A binder at this site had to cover exposed hydrophobic side chains while also accommodating the carboxylates beside them, which are costly to strip of water unless they receive a polar partner. The target was an archaeal RNA 2',3'-cyclic phosphodiesterase, and the binder was a nanobody. Every structure and binding outcome described here was computed rather than measured.

Target sequence: MRCFIAIDVSNFFVEALDELSKIQGLKLVSPENLHITLKFLGEVEESKVEKIYESMRQALEKFDSFSISFRGMGVFPSLRYIRVIWVGVERNRERIIEMQKALERELEKLNFKREKKFSPHLTLARVKFLREKQKILKLISKFENVEFGELRVEKVRLKKSRLTPQGPIYTTVREICLQ

Starting nanobody: QVQLVESGGGPVEAGGSLRLSCAASGRTSSLKIMAWFRQAPGKEREFLSVLVLRSGIASIADSVKGRFTMSRDPAKITVYLQMNGLKPEDTAVYYCAALPSLRFNYRRPESSVDDWGQGTQVTVSS

Structure prediction before any mutation:
């Protein structure tokens, strides 16, 4: 099963999603699927789930719950070549980075490779084809300094992904509750 | 001002389904977002879902994800809350809400509401 470790996001990005829905060639993330990915695990055998859960428990045991804020819109990999459109994390961004590093340290013991770089972000859309680039650039400028609200980070989840014709279905396999 | 009228509440047996409706009227030209809340006896008002009228894009609170679905009638200013797998814990007054701002205050979602409906009672028997 394809797995990743994430913080689920229940915040509203309905304005940004609505604006993006007007642009051809974008695949929007359904609001129920919004998340911040901490670690992509790839294809994982069911028998490894309990070991992954134990690694998460060890990595996260010293983290208390905390609040983050969402600010601004950006793209990956660059404005020249747009594949992902995202919202940034501003307040306590460094806590997310610390959490991700703690997870990587423990997961390395299970032969999961460390990421070369990690940037906390919330993906709103992926580009299927780039036909209306100027409209995307306009939206990035419009939302560059917009505050999208706050989230209390209380849970970190091991998620599995199943692709369907209607899009991905994400299911929580395990969760760690922060204190 | 926007007038909101909920309907479709009532008694239902556990495991059953109900579909709530909310029709908006009055000064609706600037109305962009509608939402559902509920208030169980002795509890604070709980946010359930929000929908952008133009696109139908909706967000559902974790507490009811997978059981409740918010939708709209694209031909009129009416939103729905489809409630499946109802439990006695879902017993509450359900409120429709109108929001003029798209910048929702997630910490205090009720503070973003301009207009409330009168509410419709849902009672789930065991």
């Amino acid at each position: 099963m394809r797995c990743f470790i994430a913080i689920d996001v229940s915040n509203f990005f309905v304005e940004a999603l609505d604006e993006l829905s007007k642009i051809q060639g974008l695949k929007l993330v359904s609001p129920e699927n919004l998340h911040i990915t901490l670690k992509f695990l790839g294809e994982v055998e069911e028998s490894k789930v309990e070991k992954i859960y134990e690694s998460m428990r060890q990595a996260l045991e010293k983290f208390d719950s905390f609040s983050i804020s969402f600010r601004g819109m950006g793209v990956f990999p660059s404005l020249r070549y747009i594949r992902v459109i995202w919202v940034g994390v501003e307040r306590n961004r460094e806590r997310i980075i610390e959490m991700q590093k703690a997870l990587e340290r423990e997961l390395e013991k299970l032969n999961f490779k460390r990421e070369k770089k990690f940037s906390p972000h919330l993906t709103l859309a992926r580009v299927k084809f780039l036909r209306e680039k100027q409209k995307i650039l306009k939206l990035i400028s419009k939302f560059e300094n917009v505050e999208f609200g706050e989230l209390r980070v209380e849970k970190v989840r091991l998620k599995k992904s199943r692709l369907t014709p209607q899009g991905p279905i994400y299911t929580t396999v395990r969760e760690i509750c922060l204190q | 001002q926007v007038q909101l009228v909920e309907s479709g509440g009532g008694p239902v047996e556990a495991g059953g389904s109900l579909r709530l409706s909310c029709a908006a009227s009055g000064r609706t030209s600037s109305l962009k977002i509608m939402a559902w809340f509920r208030q169980a006896p002795g509890k604070e008002r709980e946010f359930l879902s929000v929908l952008v009228l133009r696109s139908g894009i909706a967000s559902i609170a974790d507490s009811v994800k997978g059981r409740f679905t918010m939708s709209r009638d694209p031909a009129k200013i009416t939103v729905y809350l489809q409630m499946n797998g109802l439990k006695p814990e879902d017993t509450a007054v359900y409120y429709c809400a109108a929001l003029p701002s798209l910048r929702f205050n997630y910490r205090r979602p009720e503070s973003s509401v301009d207009d409330w409906g009168q509410g419709t009672q849902v009672t789930v028997s065991s």

Residues are numbered sequentially along each chain, not by an antibody scheme. In the starting model, the binder's CDR2 lay across target residues F12, V14, L17 and D18, while CDR3 reached the target's N11, F12, E15 and E150. Each step edited the template, meaning the best design up to that point, and was judged against it.

The first step, F104I, replaced a CDR3 phenylalanine that rested against the target's F12. The modelled interface improved, and the variant became the template. I104 still touched F12, and the binder's I57 gained a contact with the target's V14. An aromatic ring was evidently unnecessary here, and the smaller side chain may have let the binder settle more closely.

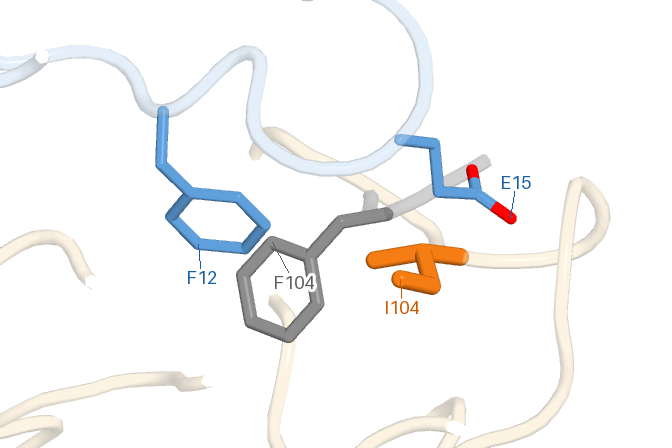
F104I beside target residues F12 and E15, with the old side chain in gray, the new one in orange and the target in blue. Each close-up shows one of several predicted models, with close polar atoms joined by dashes; the discussion ignores those that don't recur across predictions.

Next, Y106R exchanged a CDR3 tyrosine that now lay against the target's F12 and F148 and hydrogen-bonded to E15. Predicted binding was much weaker, and the edit was dropped. The variant could not be placed reliably on the target. Arginine was probably a poor substitute for a ring in these aromatic surroundings.

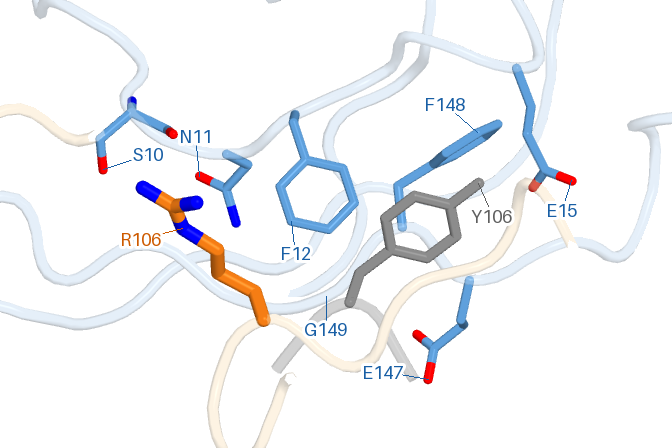
Y106R, overlaid on the template's pose, near target residues F12, E15 and F148.

R54P/S59L altered two CDR2 residues. R54 had formed a salt bridge with the target's D18 and hydrogen bonds to its backbone and to S21, while lying against the like-charged K22. S59 had only grazed the target's F12, V14 and P31. The pair was computed to be strongly unfavorable and was discarded. No dependable pose emerged. Proline could have removed polar contacts and distorted the loop, or leucine could have crowded the interface.

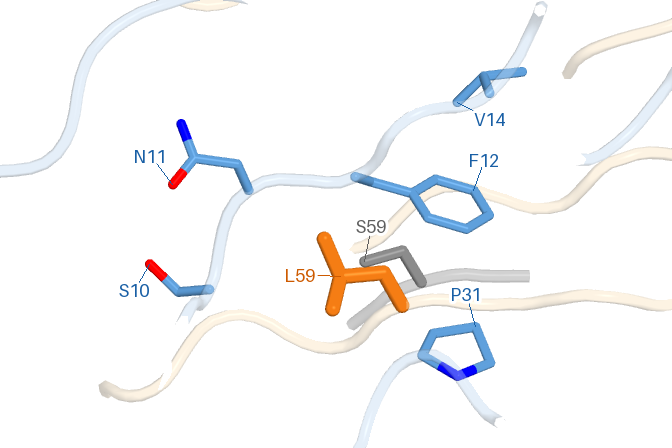
S59L among target residues F12, V14 and P31.

P100V/Y106R combined an edit at CDR3's P100, which had no stable target contact, with the same replacement of the tyrosine beside the target's F12, F148 and E15. The modelled interaction got weaker, so the template stood. R106 touched the target's N11 and E150 and hydrogen-bonded to the E150 backbone, while CDR2 lost contacts with V14 and D18. The new bond apparently did not repay the lost packing.

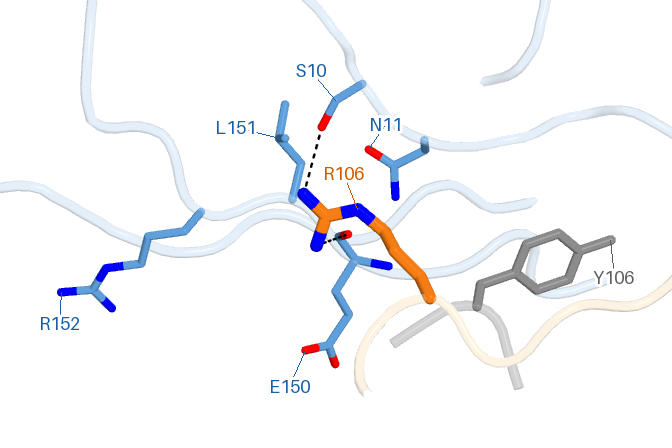
Y106R within the double variant, near target residues N11 and E150.

In V50I/R54S, a CDR2 valine touching the target's F12 and V14 grew by one carbon, and the arginine bonded to D18 and S21 was shortened. This variant was expected to be a weaker binder and was set aside. I50 kept both hydrophobic partners, but S54 scarcely reached D18. Loss of the arginine's polar contacts was the likelier cause, although neither edit was tested alone.

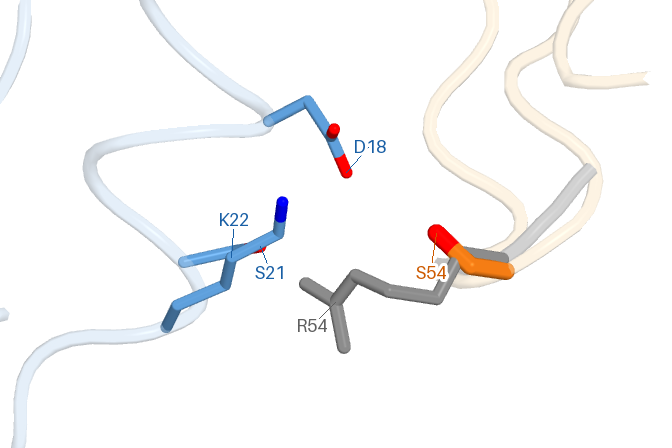
R54S opposite target residues D18, S21 and K22.

Y106L put a nonpolar, aliphatic side chain in place of the tyrosine contacting the target's F12, F148 and E15. The modelled interface deteriorated, and tyrosine stayed. In a shifted pose, L106 lay against the target's S10, N11 and F12, and CDR2 again lost contacts with V14 and D18. Hydrophobicity alone seemed unable to replace the ring and its hydroxyl.

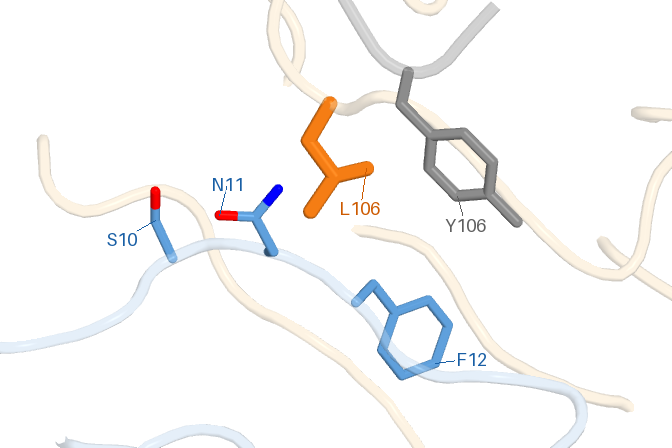
Y106L alongside target residues S10, N11 and F12.

The following step, V52R/R103E, placed a charge where a CDR2 valine had met the target's V14 and D18, and reversed the charge of a CDR3 arginine with no persistent partner. Predicted binding became far weaker, and both edits were rejected. There was no trustworthy pose to inspect. Despite the nearby aspartate, arginine may have been too bulky for position 52, and the glutamate may have been repelled by the acidic site.

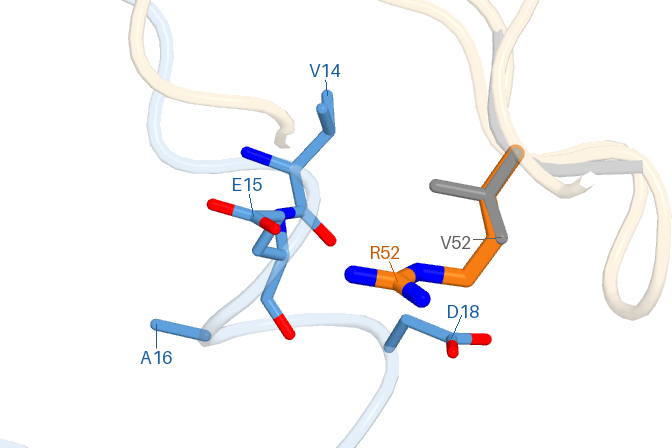
V52R, overlaid on the template's pose, near target residues V14, E15 and D18.

V52I added a single carbon to that same valine beside the target's V14 and D18. The edit was computed to be unfavorable and was not kept. I52 retained both partners and reached the target's L17, but the binder's S55 lost its hydrogen bond to D18, and I57 lost V14 and L17. The larger residue appeared to gain contact at its neighbors' expense.

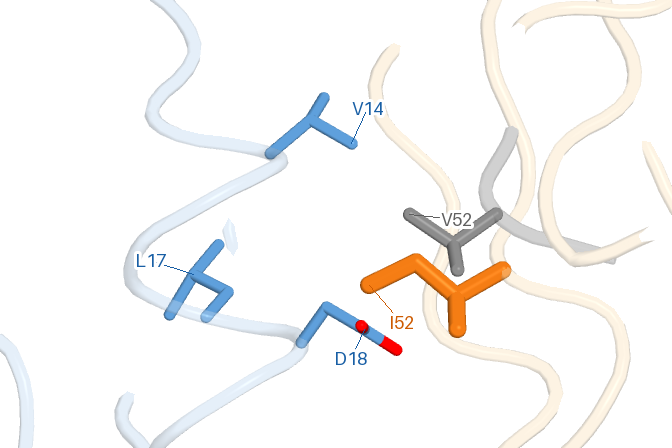
V52I with target residues V14, L17 and D18.

R54G removed the side chain that had engaged the target's D18 and S21 and lain close to K22. The modelled interaction weakened, and arginine was retained. Glycine made no lasting contact. This single edit suggested that the arginine's bonds outweighed any repulsion from K22, though added loop flexibility could also have mattered.

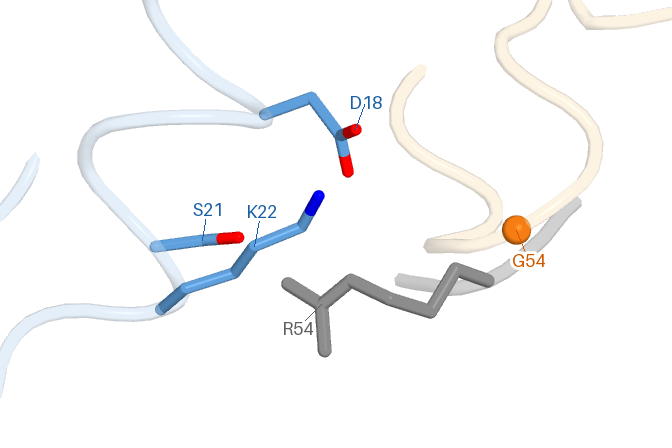
R54G facing target residues D18, S21 and K22.

S55N enlarged the neighboring serine, which hydrogen-bonded to the target's D18. The result was expected to be a weaker binder, leaving the template unchanged. N55 bonded to both D18 and S21, while the binder's I57 lost contact with D18. An extra hydrogen bond may have been worth less than the packing it disturbed.

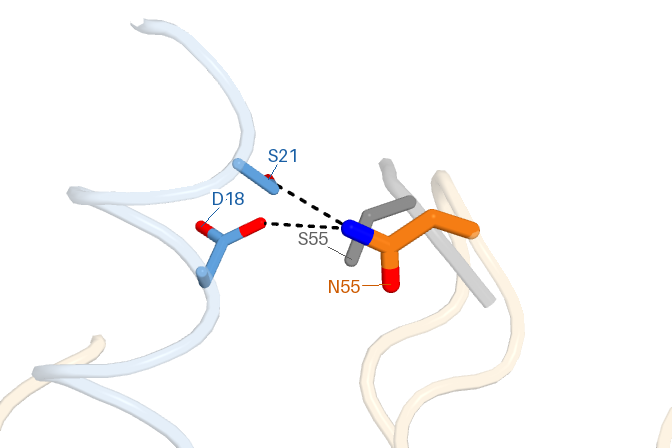
S55N next to target residues D18 and S21.

I57M/P109V changed a CDR2 isoleucine spanning the target's V14, L17, D18 and P31, together with a CDR3 proline touching F12. The modelled interface deteriorated, and neither edit was carried forward. M57 kept only L17 and P31, and V109 had no consistent partner. Thinner packing at either position could have been responsible.

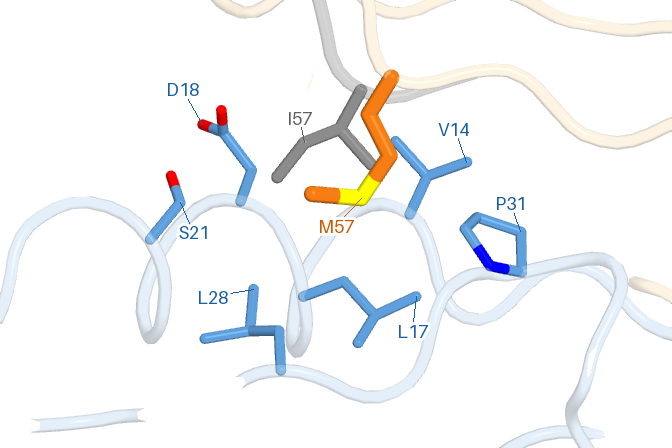
I57M amid target residues V14, L17, D18 and P31.

V52E/S101I replaced the valine against the target's V14 and D18 and a CDR3 serine that brushed E15. The modelled interaction got much weaker, so the pair was abandoned. The binder had no well-defined pose. A carboxylate forced next to D18 was a plausible cause, but the isoleucine's share could not be separated.

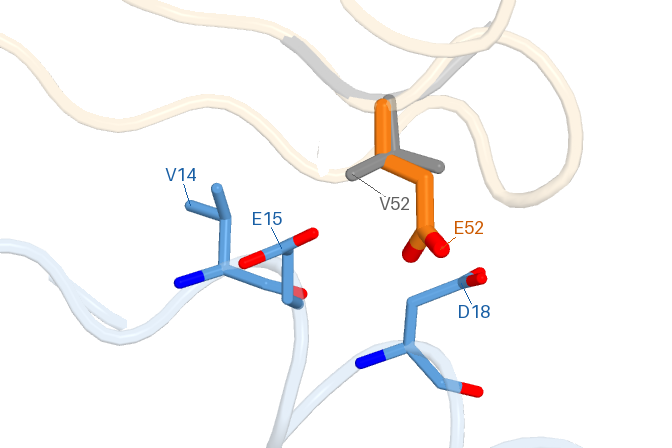
V52E, overlaid on the template's pose, near target residues V14, E15 and D18.

I33A trimmed a CDR1 residue that made no regular contact with the target. Predicted binding was much stronger, and this variant, which also carried F104I, became the template. A33 had no regular contact either, but in CDR3, R103 formed a salt bridge with the target's E15 and L102 reached D18. The binder's V50 lost its contact with F12. The benefit was probably indirect, with the smaller side chain giving CDR3 room to rearrange.

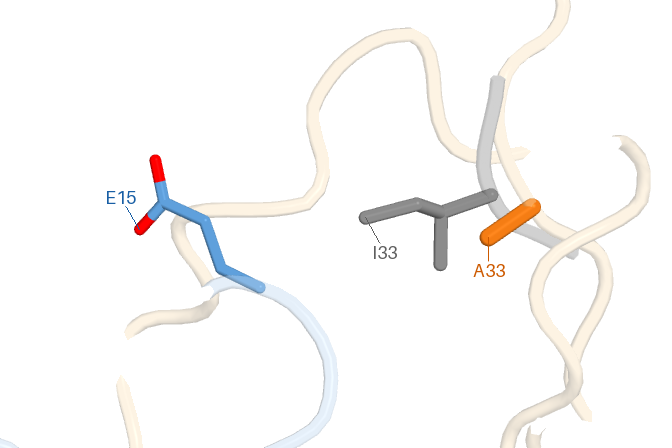
I33A with target residue E15.

V50L/S59G enlarged a valine that now touched only the target's V14 and removed a serine side chain that skimmed N11, F12, V14 and P31. The modelled interaction got stronger, and both edits joined the template. L50 contacted F12 as well as V14. The pose shifted, bringing the binder's I57 against P31 and framework D62 into a salt bridge with the target's R157, while the binder's Y106 released E147 and F148. Glycine may have made room for leucine to cover the hydrophobic patch, but the gain could be assigned only to the pair.

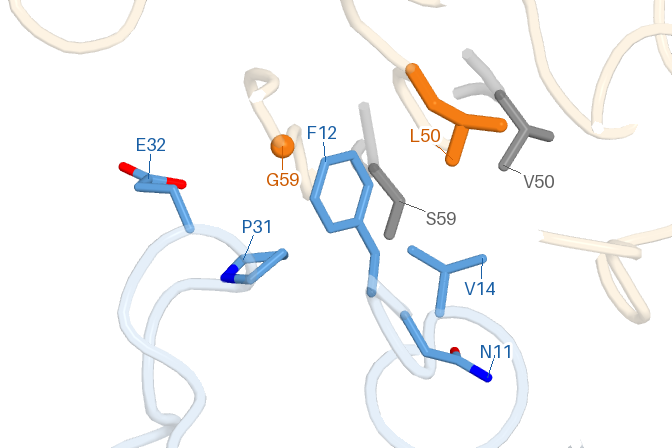
V50L and S59G near target residues F12, V14, P31 and E32.

Y106V substituted a short, branched side chain for the tyrosine, which now rested on the target's N11 and F12. The modelled interface deteriorated sharply, and the edit was rejected. V106 touched only the target's G149, and the salt bridge from the binder's D62 to R157 disappeared. Valine probably lacked the reach to support this pose.

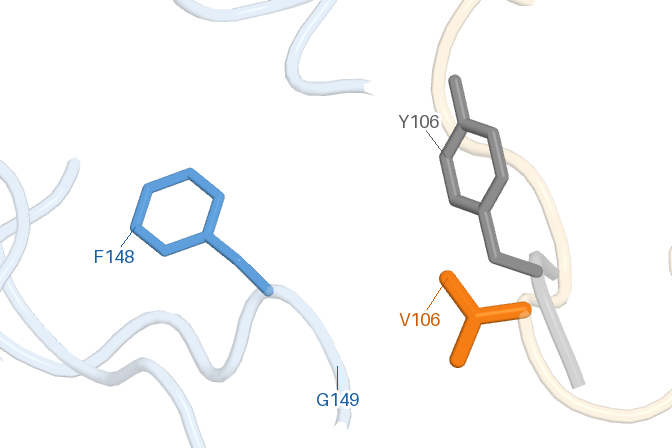
Y106V beside target residues F148 and G149.

The best design overall therefore carried I33A/V50L/S59G/F104I. Its interface was modelled with confidence, and it was expected to be a much stronger binder than the starting nanobody.

Final nanobody: QVQLVESGGGPVEAGGSLRLSCAASGRTSSLKAMAWFRQAPGKEREFLSLLVLRSGIAGIADSVKGRFTMSRDPAKITVYLQMNGLKPEDTAVYYCAALPSLRINYRRPESSVDDWGQGTQVTVSS

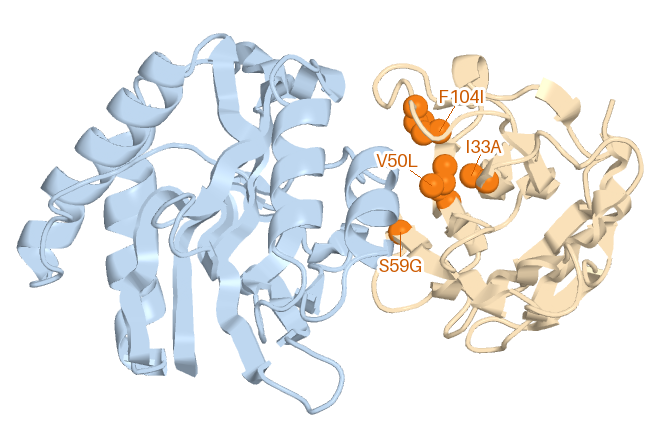
The final complex, with the target in pale blue, the binder in pale orange and the side chains that differ from the start as orange spheres.

For this target, the predictions favored hydrophobic cover over F12, V14, L17 and P31, supplied by the binder's F47, L50, V52, I57 and L102. Valine was preferred at binder position 52, where even isoleucine seemed too large. At position 106, next to the target's N11 and F12, tyrosine was preferred to arginine, leucine and valine.

Around that patch, the models favored partners for the target's charges: the binder's R54 and S55 for D18, R103 for E15, R107 for E150 and D62 for R157. They also favored less bulk in selected places, with alanine at binder position 33, isoleucine at 104, and glycine at 59 when paired with leucine at 50. They argued against removing R54, against the combinations that put a charge at position 52, and against enlarging CDR2 side chains where a new contact cost a neighbor its own.